Shaping a minibinder against a bacterial dehydratase

The target is 3-hydroxyacyl-ACP dehydratase from Reichenbachiella, a type of enzyme used in fatty acid synthesis. Its site combines a strand, a neighboring helix and the surrounding loops.

Target sequence: MNNFHDLITFGDLRREEDEYVVPLTIDATHDVFDGHFPQHPVLPGVVTMEVLRRALELATQQKLRLSTAANIKFLGMIDPRATPEMVMRFSVTDSDDGLKVKASLRAAGDDSIVFKQQATFHVY

The starting binder has 68 residues: EKIVAKIEDINGNVYELTKEELKSLADILQGEPPKIKLSKKLKKFLKKNGPPYIKLSLGNVDDSFFDQ

Here is the predicted structure of the unmutated complex.
Amino acid sequence: MNNFHDLITFGDLRREEDEYVVPLTIDATHDVFDGHFPQHPVLPGVVTMEVLRRALELATQQKLRLSTAANIKFLGMIDPRATPEMVMRFSVTDSDDGLKVKASLRAAGDDSIVFKQQATFHVY
Amino acid sequence: EKIVAKIEDINGNVYELTKEELKSLADILQGEPPKIKLSKKLKKFLKKNGPPYIKLSLGNVDDSFFDQ
Repeated sequence: MNNFHDLITFGDLRREEDEYVVPLTIDATHDVFDGHFPQHPVLPGVVTMEVLRRALELATQQKLRLSTAANIKFLGMIDPRATPEMVMRFSVTDSDDGLKVKASLRAAGDDSIVFKQQATFHVY
Repeated sequence: EKIVAKIEDINGNVYELTKEELKSLADILQGEPPKIKLSKKLKKFLKKNGPPYIKLSLGNVDDSFFDQ
């Protein structure tokens, strides 16, 4: 478990057609925001990558590790005070090379996309 | 030296990572020490896009954290 343990709380995982959908809440009072940034909290971009990995473990019940990433994009800044509620949507396809994943992270209120990842994960 | 990951930040900066660099990034995100020294490119990426406690850990904790 990394240092992000209490930063993100997942809600109930569900299926919508070809995607998993998991709501999540960011703890805007978390100590990480004291340093990132004082008076102006912003969720660090790489944290969204770890959020996806943990969401995948919920959906697949497997320990997963990022193996390759055709495309990772940080598309918007995340202010946890303004948009603490987010939704991760992702599809998972089994392949010989591992689990192929396409994912987006969106603000729950206006559905704006702040993060996208297309990648392959391996079980370990 | 094969590139296995491509990351674009909000400012349009692109970081292409080798397999070893991506392994190090994944280790760091999961709270594990990287198995090799971080490259200049990965350090720059983390400085811009990483959580501050990663920086604090690198500066304020014993290097043994990264040897585990």

All structures and effects on binding described here are inferred by computation, and none has been observed experimentally.

The binder's first strand pairs with the target's strand through backbone hydrogen bonds to target A69, I72 and F74. Its first helix lies against target residues 65 to 68 and reaches target V46 and M49. Its second helix and the following loop cover the region around target V32, H36 and G45. Each mutant is built on the running best and compared with it. Substitutions always refer to the binder.

The first mutant combines D9E, N49Y and Y53W, and is predicted to leave the stability of the complex about unchanged. Position 9 still only grazes target F74. Binder Y49 keeps the backbone hydrogen bonds to target G45 and V46, which need no particular side chain. The tryptophan trades target F4 and V32 for N3, L7 and V47. The starting design remains the running best.

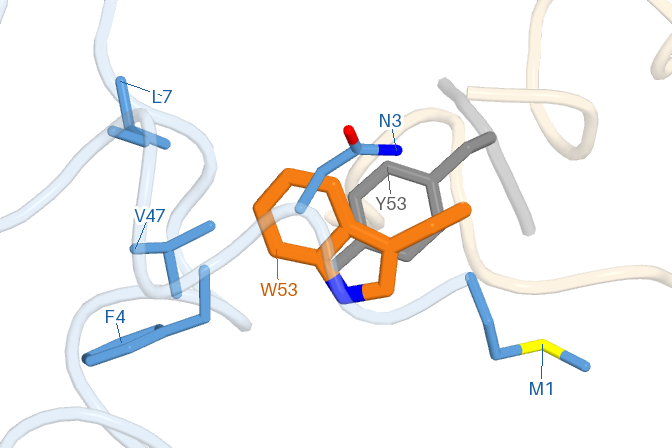
Y53W near target F4, L7 and V47, with the old binder laid onto the new pose; close-ups show old side chains in gray, new ones in orange and target residues in blue. The close-ups each come from a single predicted structure, whose polar contacts are dashed; the description keeps to bonds found in a majority of the models.

I7L is predicted to destabilize the complex severely. Binder I7 sits in the pairing strand and packs against target I72 and F74, whereas the mutant cannot be placed reliably. Leucine is the same size, so shape is the likely cause: isoleucine branches next to the backbone, which suits strands and may fit this surface better.

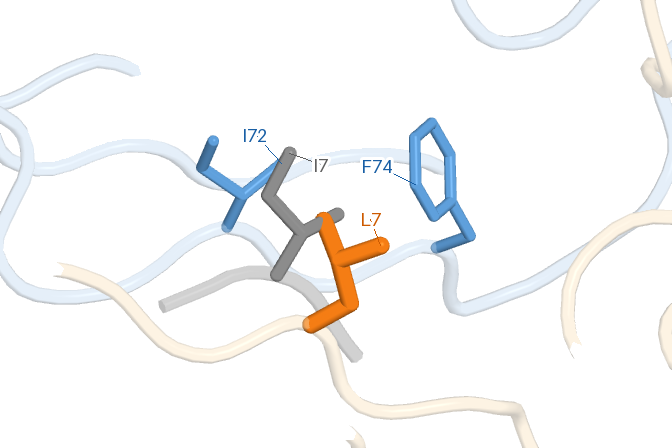
I7L beside target I72 and F74.

Together, K6R, Y53M and L56M are predicted to stabilize the complex. Binder R6 retains the backbone bonds to target A69 and I72. Loop position 53 gives up its packing on target F4 and V32 and just brushes target M1, while position 56 has no consistent contact before or after. These contacts do not explain the gain, and no single substitution can be credited. All three enter the running best.

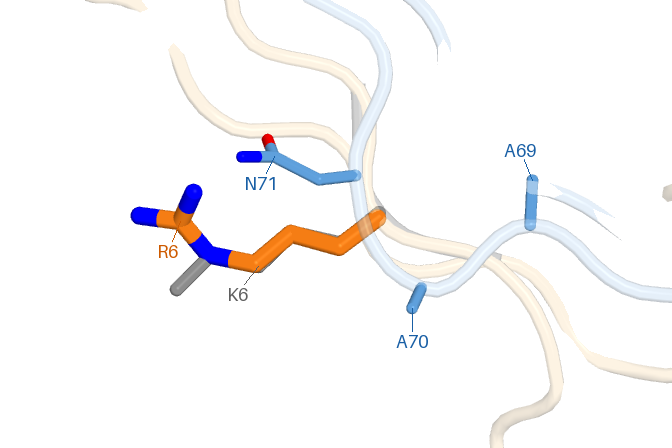
K6R with target A69, A70 and N71.

The next mutant carries A5M, L22F and Q30G, and is predicted to destabilize the complex greatly. No dependable pose emerges. Binder A5 had rested on target A69, L22 on target L66, S67 and T68, and Q30 had reached target R53 and Y124. Two larger side chains could crowd the target's strand, and glycine could weaken the binder's helix, but these effects cannot be separated here.

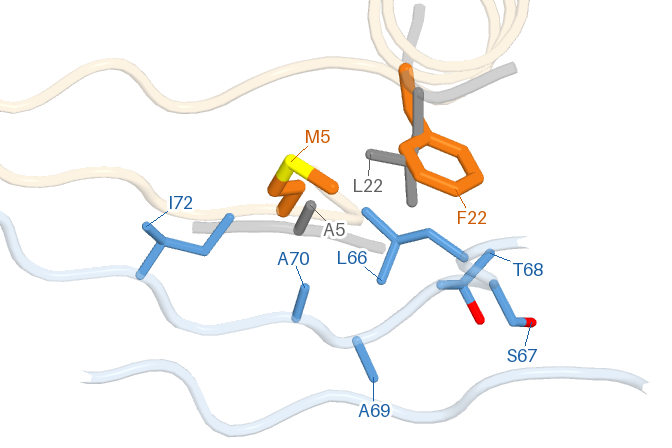
L22F and A5M along target L66 to A70 and I72.

For A5L, E8D and L29R, the prediction is a strongly destabilized complex, with no trustworthy pose. Leucine adds bulk against target A69. Aspartate is a poor strand former, placed where binder E8 pairs with target I72 and F74. Arginine brings a charge to where binder L29 met the nonpolar target V46 and M49. Any of them could contribute.

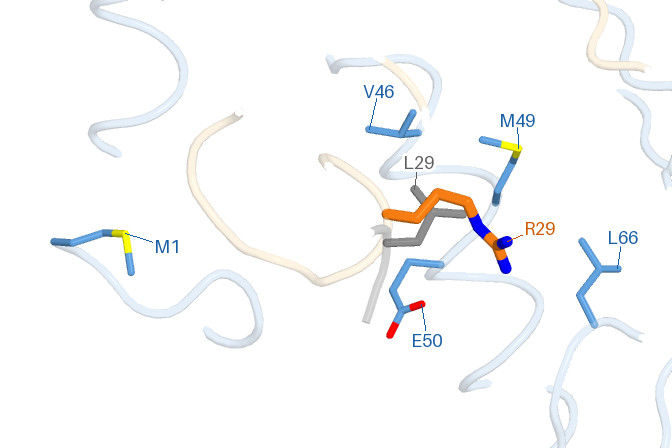
L29R near target V46, M49 and E50.

G50Y is predicted to make little difference to stability. The loop glycine lightly touched target H36, P44 and V46, and the tyrosine packs against that valine. However, the pose shifts, and binder N49 loses its backbone bonds and its contact with target F74. The gain and losses may cancel, and glycine is kept.

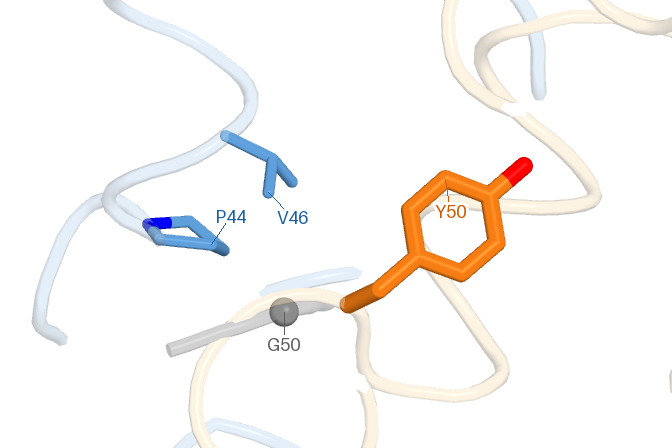
G50Y beside target P44 and V46.

Combining D9K, L29Y and P52Q is predicted to destabilize the complex sharply, leaving its arrangement uncertain. Binder D9 had hardly any contact, but L29 packed on target V46 and M49, and P52 on target V32, G35 and H36. A bulky ring at the first patch and a flexible polar chain at the second are both plausible causes.

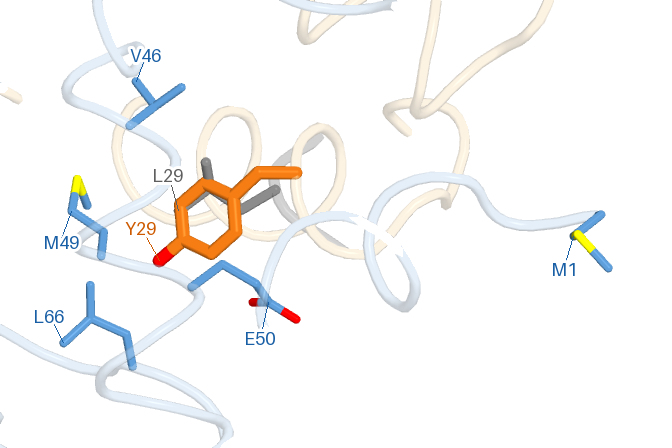
L29Y near target V46, M49 and E50.

With P51E, predicted stability stays about level. The loop proline lay against target M1, P44 and V46, while the glutamate finds no lasting partner. Its neighbors may compensate, since binder P52 picks up target P44, though it loses G35, and binder M53 reaches target V46 and V47. The running best keeps proline.

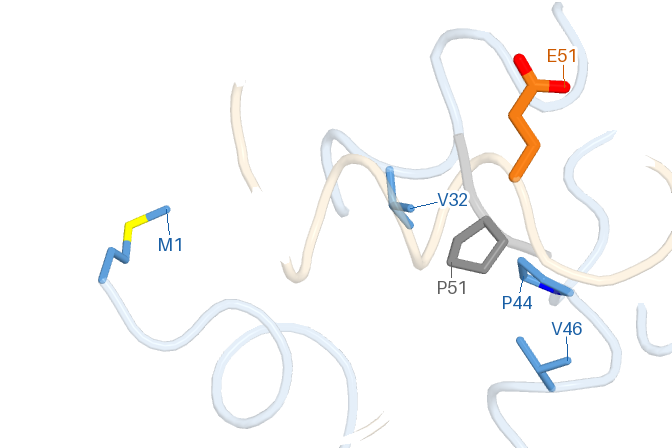
P51E with target M1, V32, P44 and V46.

I10L is predicted neither to stabilize nor to destabilize the complex appreciably, and is not carried forward. Leucine preserves the backbone bond to target F74 and the packing on target L75, G76 and M77, and also packs on F74. The same exchange was costly at position 7, which suggests that this loop is less particular about shape than the strand.

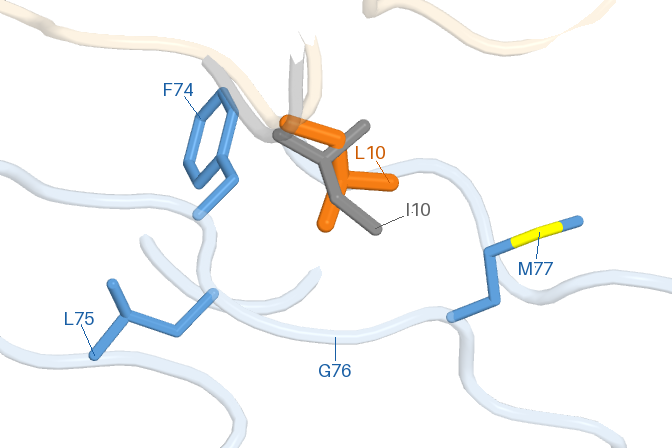
I10L against target F74, L75, G76 and M77.

The trio K23I, L46I and P52V is predicted to destabilize the complex. Binder position 23 loses its backbone hydrogen bond to target R65, and position 46 its faint touch on target V46. The new valine still covers target V32 and H36, but binder N49 loses both backbone bonds. Isoleucine is less comfortable in helices than the residues it replaces, which may play a part.

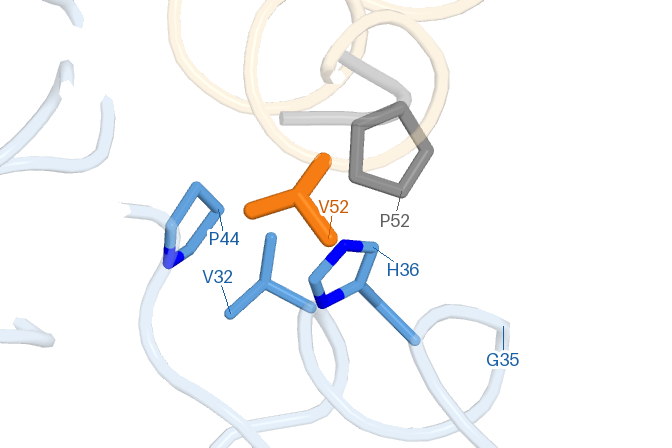
P52V among target V32, G35, H36 and P44.

L29H is predicted to destabilize the complex by a wide margin. The histidine leaves target V46 and M49 for V47 and E50. Binder Q30 also loses target R53, and binder N49 loses target F74. A rigid, polar ring seems a poor match for the greasy patch that leucine covered.

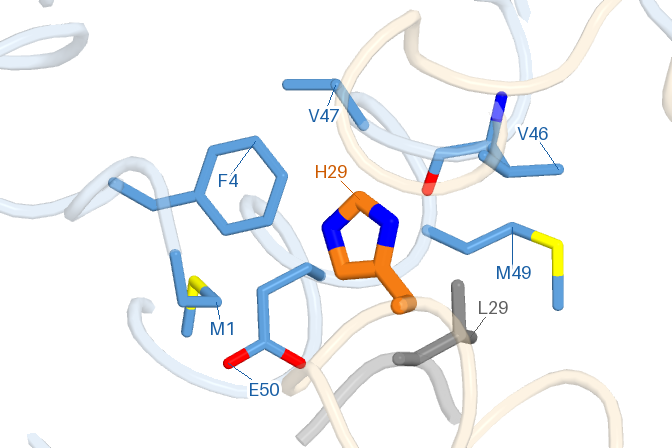
L29H near target V46, V47, M49 and E50.

L22K is predicted to leave the complex heavily destabilized, and no convincing pose is found. From the first helix, binder L22 packs on target L66, S67 and T68. Lysine would probably have to shed water from its charged tip to sit there, and the nearby target R65 carries the same charge.

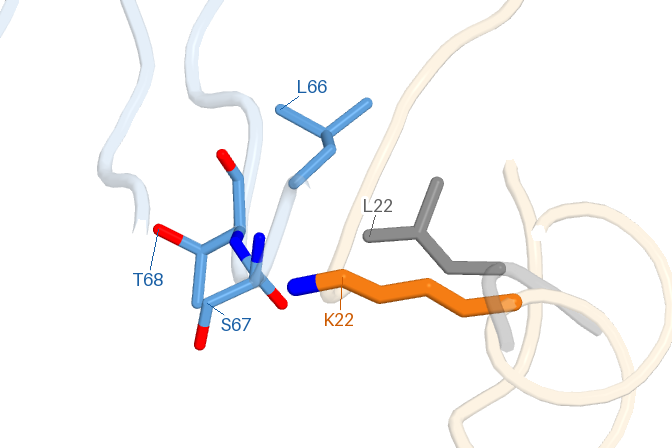
L22K, laid onto the earlier design's pose, beside target L66, S67 and T68.

G31A is predicted to destabilize the complex. Just after the binder's first helix, the glycine grazes target M1, and the alanine grazes target N2 instead. So small a change in contacts explains little. The loop may need a backbone turn that glycine makes most easily.

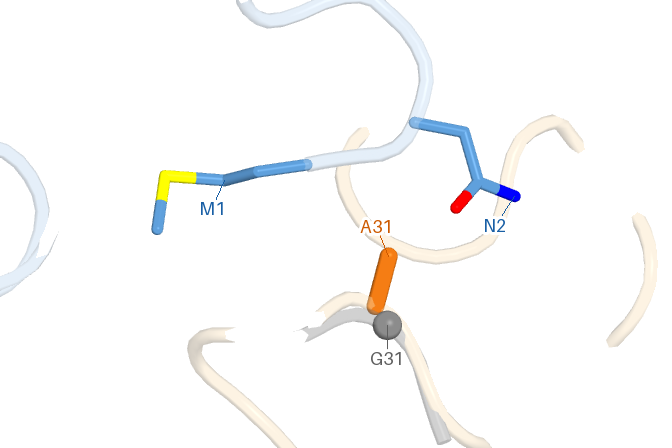
G31A near target M1 and N2.

On its own, A5M is predicted to destabilize the complex. Alanine touched only target A69, whereas methionine also reaches target L66 and I72. The extra contact does not help, perhaps because a long side chain strains the fit between the paired strands. The loss is smaller than with L22F and Q30G included, so one or both probably added to it.

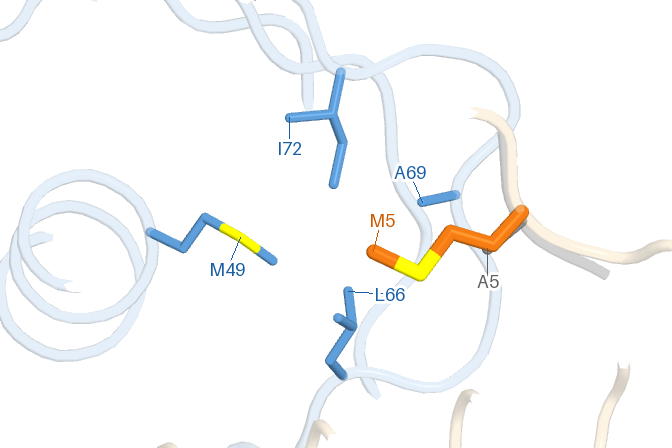
A5M among target M49, L66, A69 and I72.

For G31Y, the prediction is a destabilized complex. The ring packs on target M1 and F4, where glycine had only a glancing contact, while binder P51 loses target V46. Both a small and a large side chain fare worse here, supporting the idea that the backbone prefers glycine.

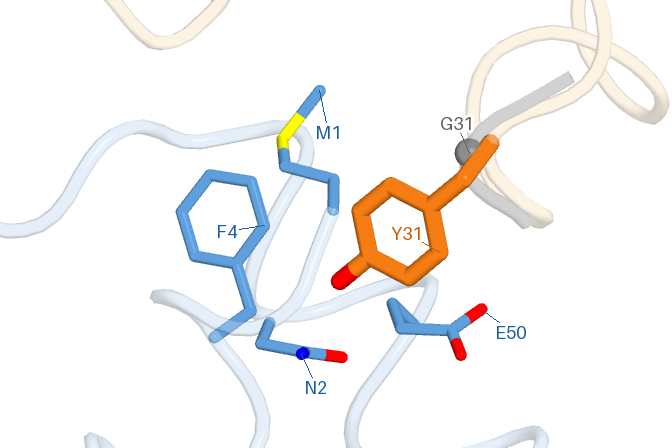
G31Y with target M1, N2, F4 and E50.

L29M is predicted to stabilize the complex and joins the running best. Methionine keeps target V46 and M49 and extends to target E50. Binder K48 gains a backbone hydrogen bond to target H36, and binder Q30 trades packing on target R53 for Y124, although binder K23 comes close to the like-charged target R65. A flexible, nonpolar chain may follow this helix surface better than leucine or the rings and charge tried here.

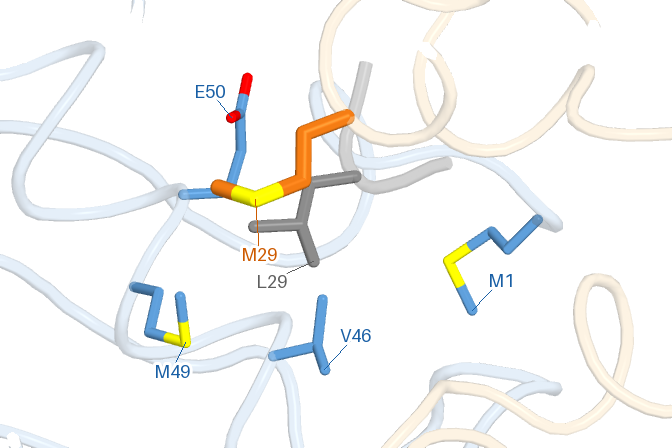
L29M against target V46, M49 and E50.

A mutant with A5Q, F45L and M53S is predicted to destabilize the complex greatly. The glutamine packs on target T68 and bonds to the backbone of target A69, but the pose shifts and binder V4 loses its own bond to that residue. Leucine loses target F74 and scarcely reaches V46, both covered by binder F45. Serine loses the contact binder M53 had by now made with target V32. Disturbed strand pairing and thinner nonpolar packing may share the blame.

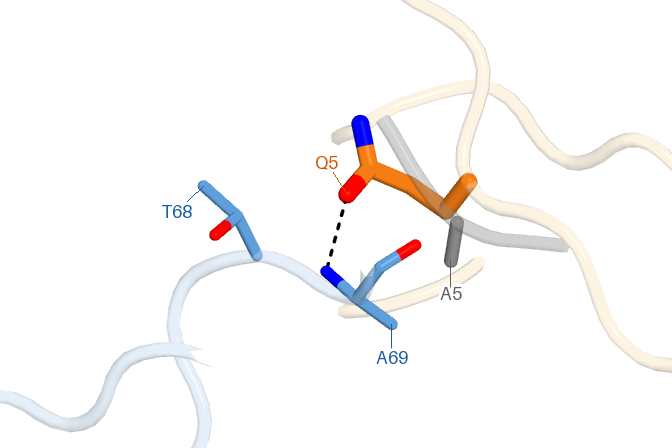
A5Q beside target T68 and A69.

D63V is predicted to stabilize the complex and is carried forward. Neither residue at this loop position contacts the target consistently, though binder P51 regains target V46 and binder M53 adds target D31. The effect is presumably indirect, perhaps through the way the binder's tail settles without that charge.

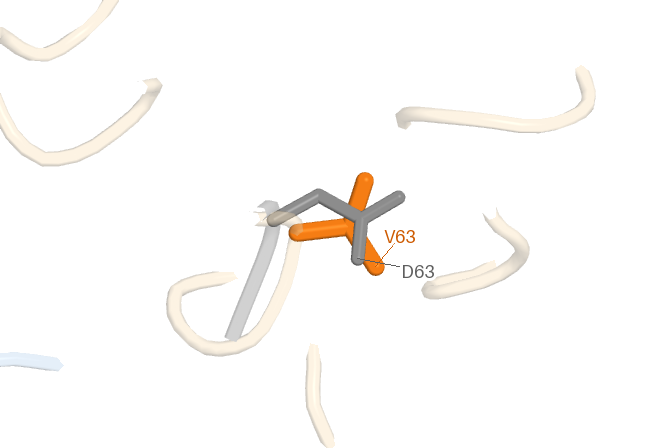
D63V, with no target residue close enough to be drawn.

The best design overall carries K6R, L29M, Y53M, L56M and D63V. It is predicted to form a far more stable complex than the starting design, and its interface is modelled with confidence. In that model the tail also takes part, with binder F65 on target N3, F4, L7 and V47, and binder F66 on target V46 and E50.

Final sequence: EKIVARIEDINGNVYELTKEELKSLADIMQGEPPKIKLSKKLKKFLKKNGPPMIKMSLGNVDVSFFDQ

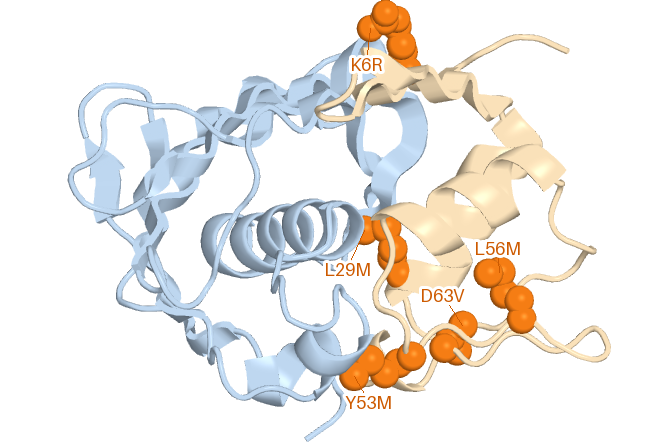
The final complex, with the target in pale blue, the binder in pale orange and side chains that differ from the start as orange spheres.

For this target, the predictions favor a binder strand paired with target A69, I72 and F74, with a small alanine at binder position 5 and isoleucine at 7. Position 10 accepts isoleucine or leucine. In the first helix, they favor leucine at 22 against target L66 to T68 and a flexible nonpolar chain, best of all methionine, at 29 against target V46 and M49. Glycine should follow at 31, and valine is preferred to aspartate at 63.

The best model also keeps binder D27 in a salt bridge with target R65, binder N49's backbone bonded to target G45 and V46, and binder F45 and P52 on their nonpolar patches, though none was tested alone. Positions 50 and 51 look more tolerant. The predictions argue against bulk at 5, leucine at 7, a positive charge at 22, a polar ring at 29 and a side chain at 31, even where the substitution adds contacts.